User: The target is an XRE family transcriptional regulator from Cyanophyceae, possibly just one domain: MNANDLKQDAPEITLESLIETSGKTQRELGIALGVTELTIRNWAKRRKIPRLDNAAALAAELGVSLKTLTRSLQIDVARVPDDTRYPSDD

The starting nanobody, numbered sequentially along its chain: DVQLVESGGGLVQPGGSLRLSCAYSGSISSYFVMDWYRQAPGKERELVAGIFIDLVINADSTNYADSVKGRFTISRDSAKNTVYLQMNSLKPEDTAVYYCNARFHRDGKFYEYWGQGTQVTVSS

Modelled complex:
């Protein structure tokens, strides 16, 4: 990869790459979220953006923070503050 | 090329503690998963704990097998390229070879690497 390619990079993180890194299949995610595999594919291919409730469920199922998931949807979170609450008591 | 080296295994009495380390070589990715697996003799390898590391936003997300929740803690020190597994309240059933595993995406390709393993033995 040359210097010009680096300046014109495709998104480094995508929902597709995040799913692959998690070790889950799109079929498994569809079952876990109660949506079709086609719905997962449309999110992964950036044809549609999941509603917030589905995005939160995706983050939980993939084992990632909501900020990481949001980055994978190509939404800029650099100005989103970190959570300030303390770890939950279970 | 990524190399994973586990250390910190050993023999410990029930109720004891050990800290495993997994040192990883240089260039992984801006986000990656590090997992600890274990395999006891005659059993299948099973996931113990994992950490998803997002270096861009400095966010970690951890997960644990039910059998180790509350006893084991996974953490990282990115300055040392190391992931730790703190194992407390060890039981004989925790006896196994522990392996670290790394998964990441780089340049459009998926990679997975395994360490060689470190033995943990919990016995009187």

All structures here are modeled, so every effect on binding is a prediction rather than a measurement.

The first candidate is S30P+V56Q. Binder S30 hydrogen-bonds to target E12, and V56 rests against target R71. Is predicted binding weaker or stronger?

Model: Much weaker, with no reliable binding pose. Proline removes the hydroxyl and constrains CDR1, while glutamine makes a greasy contact polar. Either could be responsible, and the starting design remains the baseline.

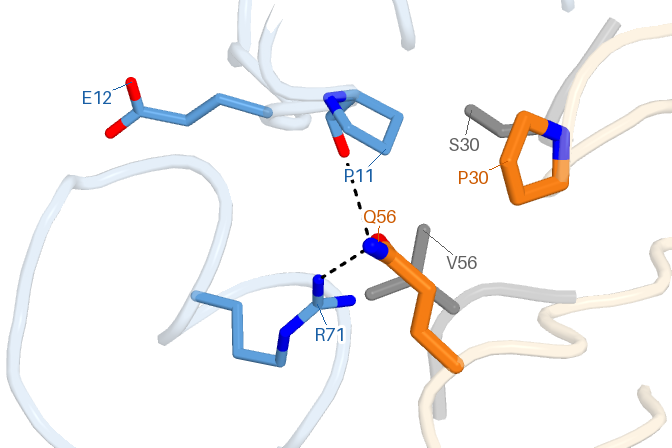
S30P and V56Q near target P11, E12 and R71, with old side chains gray, new ones orange and target residues blue. Here and below, any dashes link polar atoms that lie close in one sampled model; the discussion ignores those that don't recur across predictions.

User: Binder F52 lies against target L18, V64 and T68, and V56 against R71. Does F52V+V56Y make a better or worse predicted binder?

Model: Worse. V52 only grazes target G63 and V64, Y56 reaches K7, A10 and R71, and the pose shifts, costing CDR1 its hydrogen bonds to E12 and S17. Valine is probably too small for that hydrophobic patch.

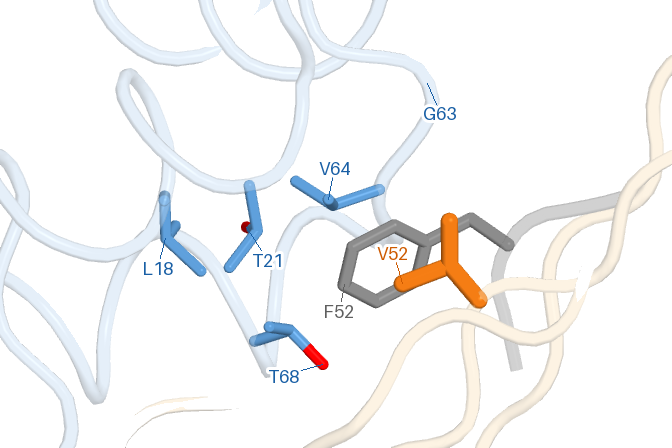
F52V beside target L18, V64 and T68.

User: F52T+R103L changes that same ring and binder R103, which hydrogen-bonds to target T21's backbone. Is it predicted to hurt binding?

Model: Yes, severely: no convincing complex emerges. Threonine offers little hydrophobic surface, and leucine's side chain cannot hydrogen-bond, so both may contribute.

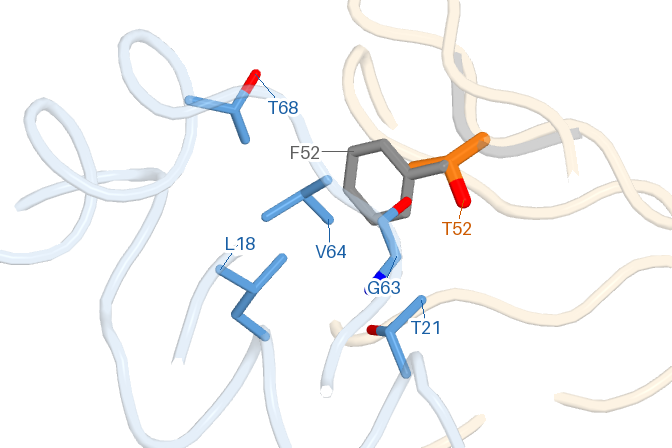
F52T overlaid on the baseline pose, near target L18, V64 and T68.

User: Next is Y31W+D54K+I57W. Binder Y31 contacts target I13 and hydrogen-bonds to S17, D54 bonds to T68 and salt-bridges to R71, and I57 touches K67 and T68. True or false: predicted binding falls below the baseline's.

Model: True, by a wide margin, and the pose is uncertain. Lysine facing target R71 could turn attraction into repulsion, though the tryptophans cannot be judged separately.

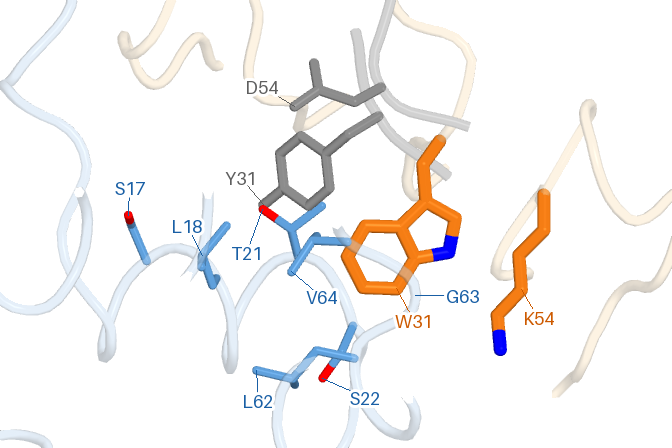
Y31W and D54K, with target S17, L18, T21 and V64.

User: Binder D54 pairs with target R71, A59 brushes S65, and F110 leans on E20. Weaker or stronger in the model with D54T+A59L+F110K?

Model: Far weaker, without a dependable pose. Giving up both the salt bridge and an aromatic contact is a plausible cause.

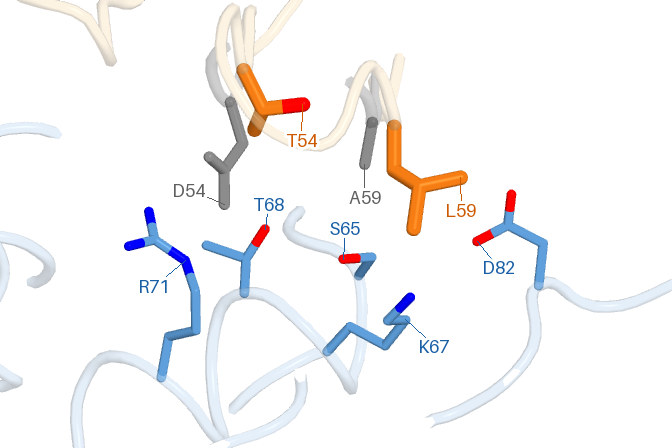
D54T and A59L overlaid on the baseline pose, near target S65, T68 and R71.

User: Binder V33 touches target T21, while H105 touches S17 and hydrogen-bonds to E20. Is V33R+H105F expected to bind better or worse?

Model: Better, and it becomes the baseline. F105 lies against target S17 and E20, and R33 lightly reaches T21, S22, L62 and G63. Binder F52 adds T21, while R103 loses its hydrogen bond. Covering this helix may matter more than those polar bonds, though neither mutation is isolated.

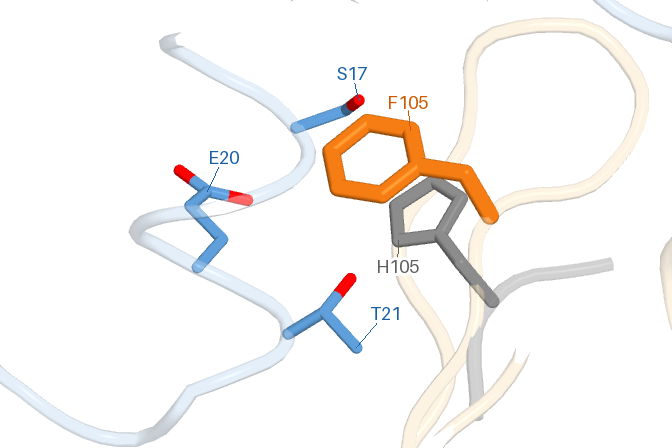
H105F beside target S17, E20 and T21.

User: Binder S30 now has no steady partner, Y31 engages target E12, I13 and S17, and F52 covers L18, T21, V64 and T68. Before I order S30T+Y31H+F52M, is it predicted to hurt?

Model: Yes, badly, and the model cannot place it with confidence. Histidine is shorter than tyrosine and methionine lacks a flat ring, so both contact patches may loosen.

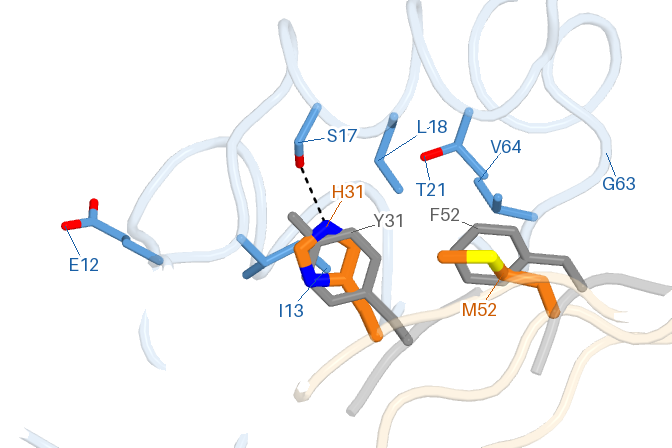
Y31H and F52M, with target I13, S17, L18 and V64.

User: Binder Y31 hydrogen-bonds to target S17 and E12's backbone, V56 touches R71, and D107 has no stable contact. True or false: Y31W+V56S+D107G lowers predicted binding.

Model: False; predicted binding improves, and all three mutations carry forward. W31 spans target I13, S17 and T21, S56 skims R71, and G107 has no steady partner. Binder R33 gains a hydrogen bond to G63's backbone, while D54 leaves T68. The broader ring may pay for the lost tyrosine bonds, and the earlier setback with Y31W probably came from its companions.

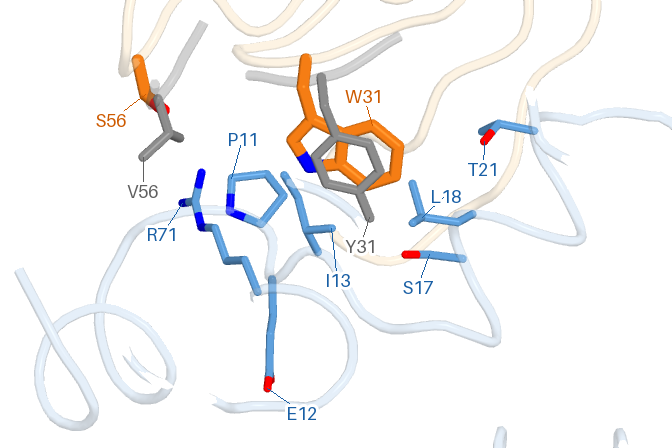
Y31W and V56S, with target I13, S17, T21 and R71.

User: Binder R33, R103 and F105 all touch target T21. R33 also bonds to G63, R103 meets G23, and F105 covers S17 and E20. Is R33L+R103E+F105G predicted to be weaker or stronger?

Model: Much weaker, with no trustworthy pose. It strips away a ring and a hydrogen-bond donor and puts an acid near target E20, any of which could matter.

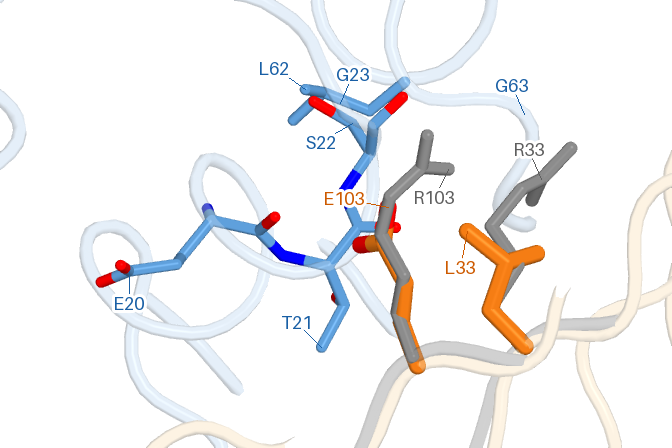
R103E and R33L overlaid on the baseline pose, near target E20, T21 and G63.

User: Binder F104 just brushes target T21, and F110 sits against E20 and T21. Does F104W+F110L give a better or worse predicted binder?

Model: Considerably worse. W104 still only brushes target T21, L110 keeps only E20, and the pose moves, taking binder F105 off T21 too. Thinner coverage of that threonine may explain it.

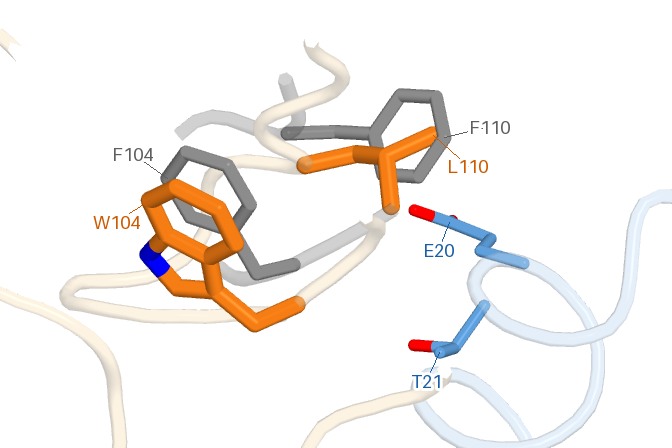
F110L and F104W beside target E20 and T21.

User: Binder S30 lacks a steady contact, W31 covers target I13, S17 and T21, and R33 touches T21 and bonds to G63. Should S30I+W31L+R33T be expected to hurt binding?

Model: Yes, greatly; no credible pose remains. Leucine probably covers less than tryptophan, and threonine is likely too short to reach target G63.

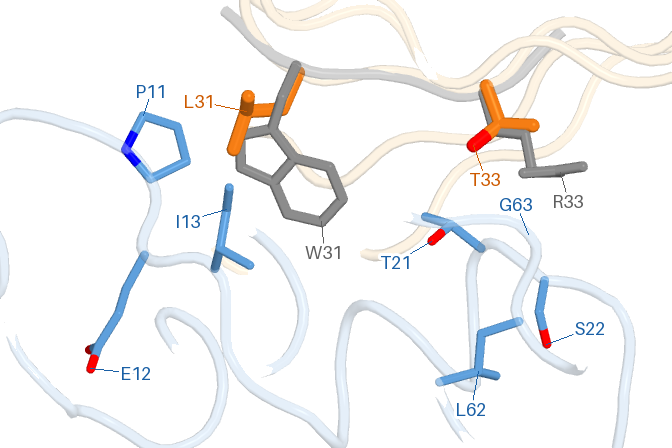
W31L and R33T overlaid on the baseline pose, near target I13, T21 and G63.

User: W31H+R103Q replaces that same tryptophan and the binder arginine touching target T21 and G23. True or false: it binds less well in the model.

Model: True, far less well, and its placement is unresolved. Both side chains shrink, which may leave target T21 poorly covered.

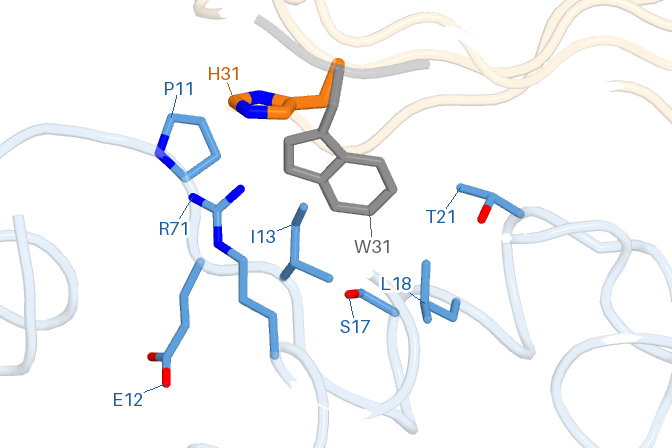
W31H overlaid on the baseline pose, near target I13, S17 and T21.

User: Neither binder S29 nor G108 has a steady target contact. Weaker or stronger predicted binding with S29V+G108R?

Model: Stronger, making this the new baseline. V29 nestles against target D9 and A10, while R108 only grazes Q8. Binder S30 now hydrogen-bonds to D9 through backbone and side chain, and W31 adds A10. The pair seems to extend the interface onto the target's N-terminal loop.

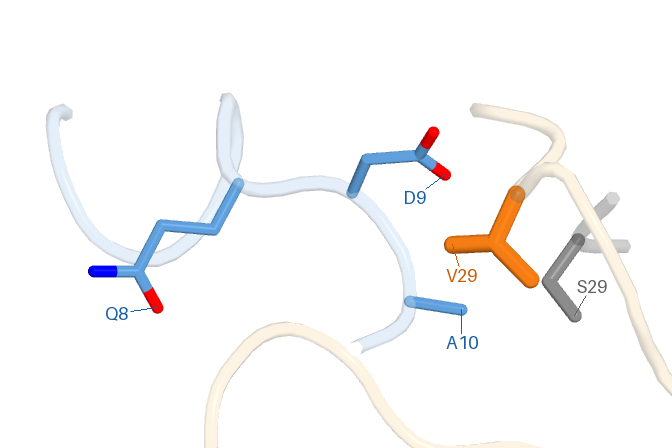
S29V beside target Q8, D9 and A10.

User: Binder S56 now has no stable partner, and G107 shares a backbone hydrogen bond with target D9. Is S56A+G107K better or worse by prediction?

Model: Much worse. A56 hardly meets target R71, K107 hardly meets D9, and binder V29 and S30 lose D9 too. Although lysine complements an acid, this loop may need glycine's small size or flexibility.

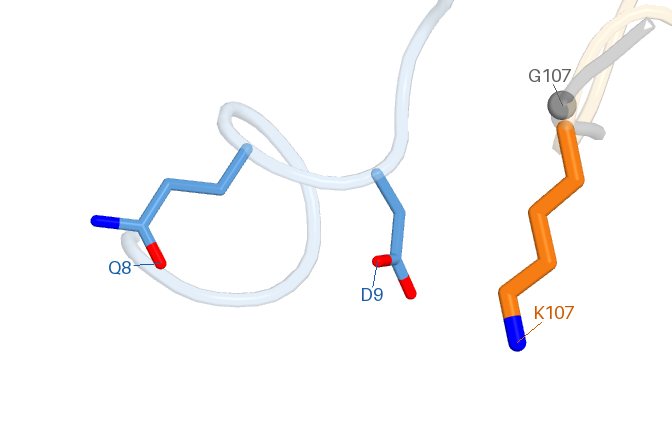
G107K beside target Q8 and D9.

User: Binder W31 now covers target A10, I13, S17 and T21 and bonds to P11's backbone, while R33 bonds to the L62 and G63 backbones. Is W31Y+R33V predicted to hurt?

Model: Yes, sharply, leaving no well-defined pose. These are the starting residues, so the extended interface appears to depend on at least one of their replacements.

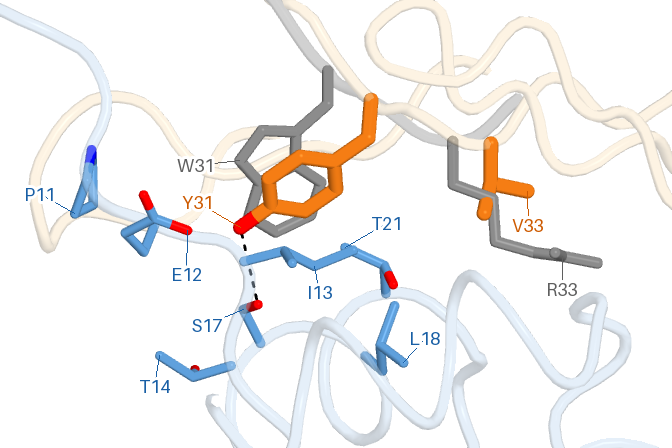
W31Y and R33V, with target P11, I13, S17 and T21.

User: Binder R103 touches target T21 and G23, and R106 lies along L6 and Q8, bonding to Q8's backbone. True or false: R103L+R106K reduces predicted binding.

Model: True, drastically, and the model settles on no pose. Lysine keeps the charge but not arginine's flat, hydrogen-bonding tip, although R103L alone might account for the loss.

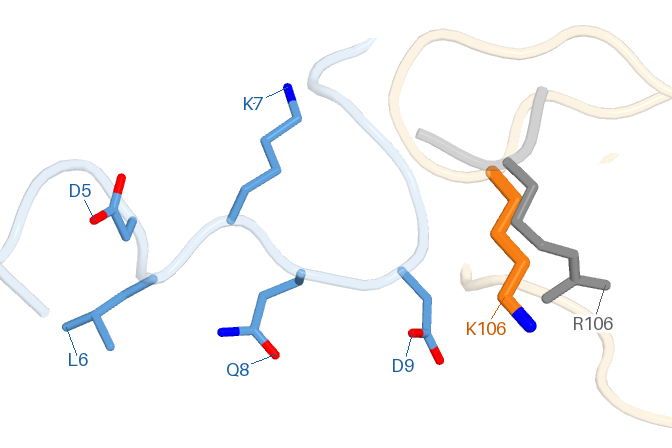
R106K near target L6, Q8 and D9.

User: S27A+R106Y changes binder S27, which has no steady contact, and that same arginine at target L6 and Q8. Is modeled binding weaker or stronger?

Model: Weaker. A27 stays free, and Y106 touches target Q8 and D9 but lacks the L6 contact and backbone bond. Binder V29 and S30 also lose D9, suggesting R106 helps hold this loop in position.

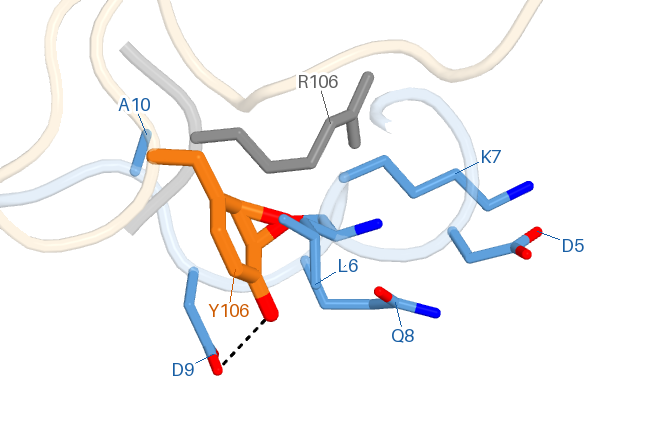
R106Y near target L6, Q8 and D9.

User: Binder W31 links target A10 and P11 with I13, S17 and T21, while S56 is unengaged. Better or worse in the model with W31Y+S56D?

Model: Far worse. Y31 touches target P11 and I13 and bonds to S17, but misses A10 and T21, and D56 scarcely meets R71. Binder D54 regains its T68 bond, yet V29 loses D9 and A10. Tyrosine seems less able to support the loop contacts.

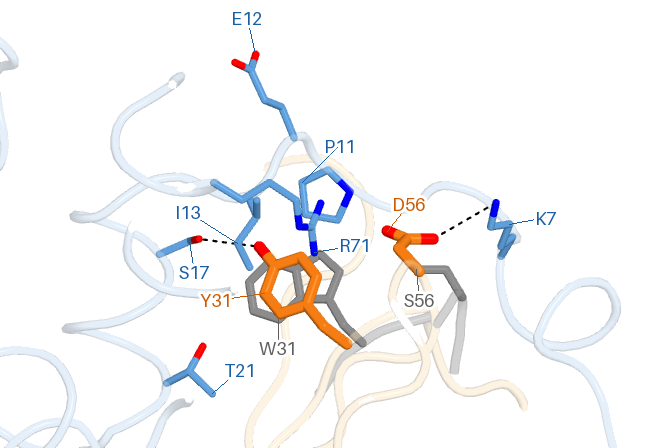
W31Y and S56D, with target P11, I13, S17 and R71.

User: S27D+W31D replaces the unengaged binder S27 and that same tryptophan. Is it expected to hurt binding?

Model: Yes, heavily, with no reliable complex. A small acid probably cannot cover target I13, and nearby D9 and E12 may repel the added charges.

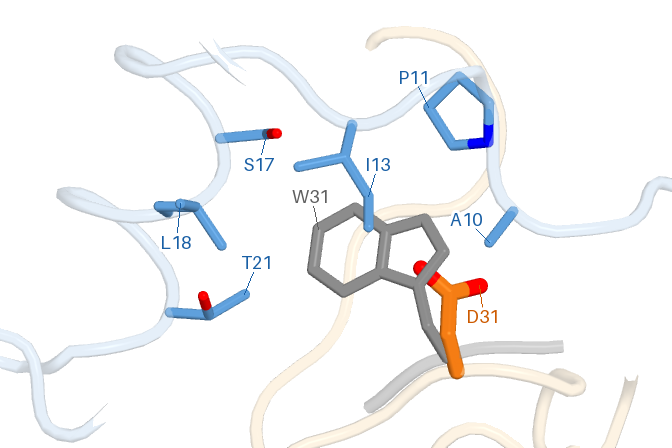
W31D overlaid on the baseline pose, near target A10, I13, S17 and T21.

User: Which design is best overall, and what does this target want?

Model: The best carries S29V+Y31W+V33R+V56S+H105F+D107G+G108R. It is predicted to bind far better than the start, with a confidently modeled interface: DVQLVESGGGLVQPGGSLRLSCAYSGSIVSWFRMDWYRQAPGKERELVAGIFIDLSINADSTNYADSVKGRFTISRDSAKNTVYLQMNSLKPEDTAVYYCNARFFRGRKFYEYWGQGTQVTVSS

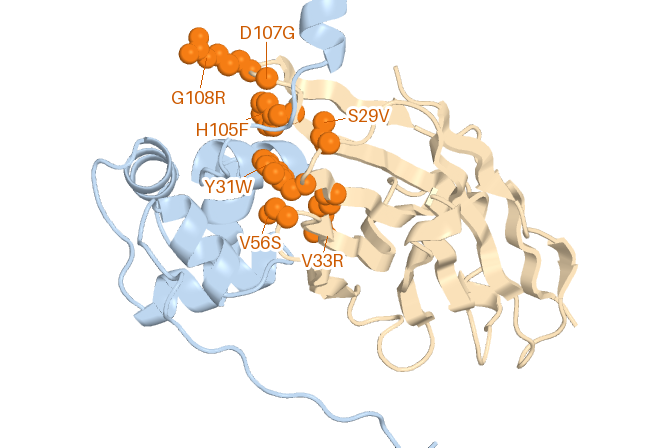
The final complex, with the target pale blue, the binder pale orange and the mutated side chains as orange spheres.

The mutations came in groups, so individual roles are inferred. The predictions favor aromatic coverage: binder W31 over target A10, I13, S17 and T21, F52 on L18, V64 and T68, and F105 and F110 around E20 and T21.

Around that core, they favor long arginines, with binder R33 bonding to the target's L62 and G63 backbones, R103 against T21 and G23, and R106 along L6 and Q8. An acid at binder 54 complements target R71. The target's loop at D9 and A10 suits a small hydrophobe at binder 29, a hydrogen-bonding serine at 30 and glycine at 107.

They argue against shrinking the aromatics, replacing those arginines, removing the acid at 54 or adding bulk at 107.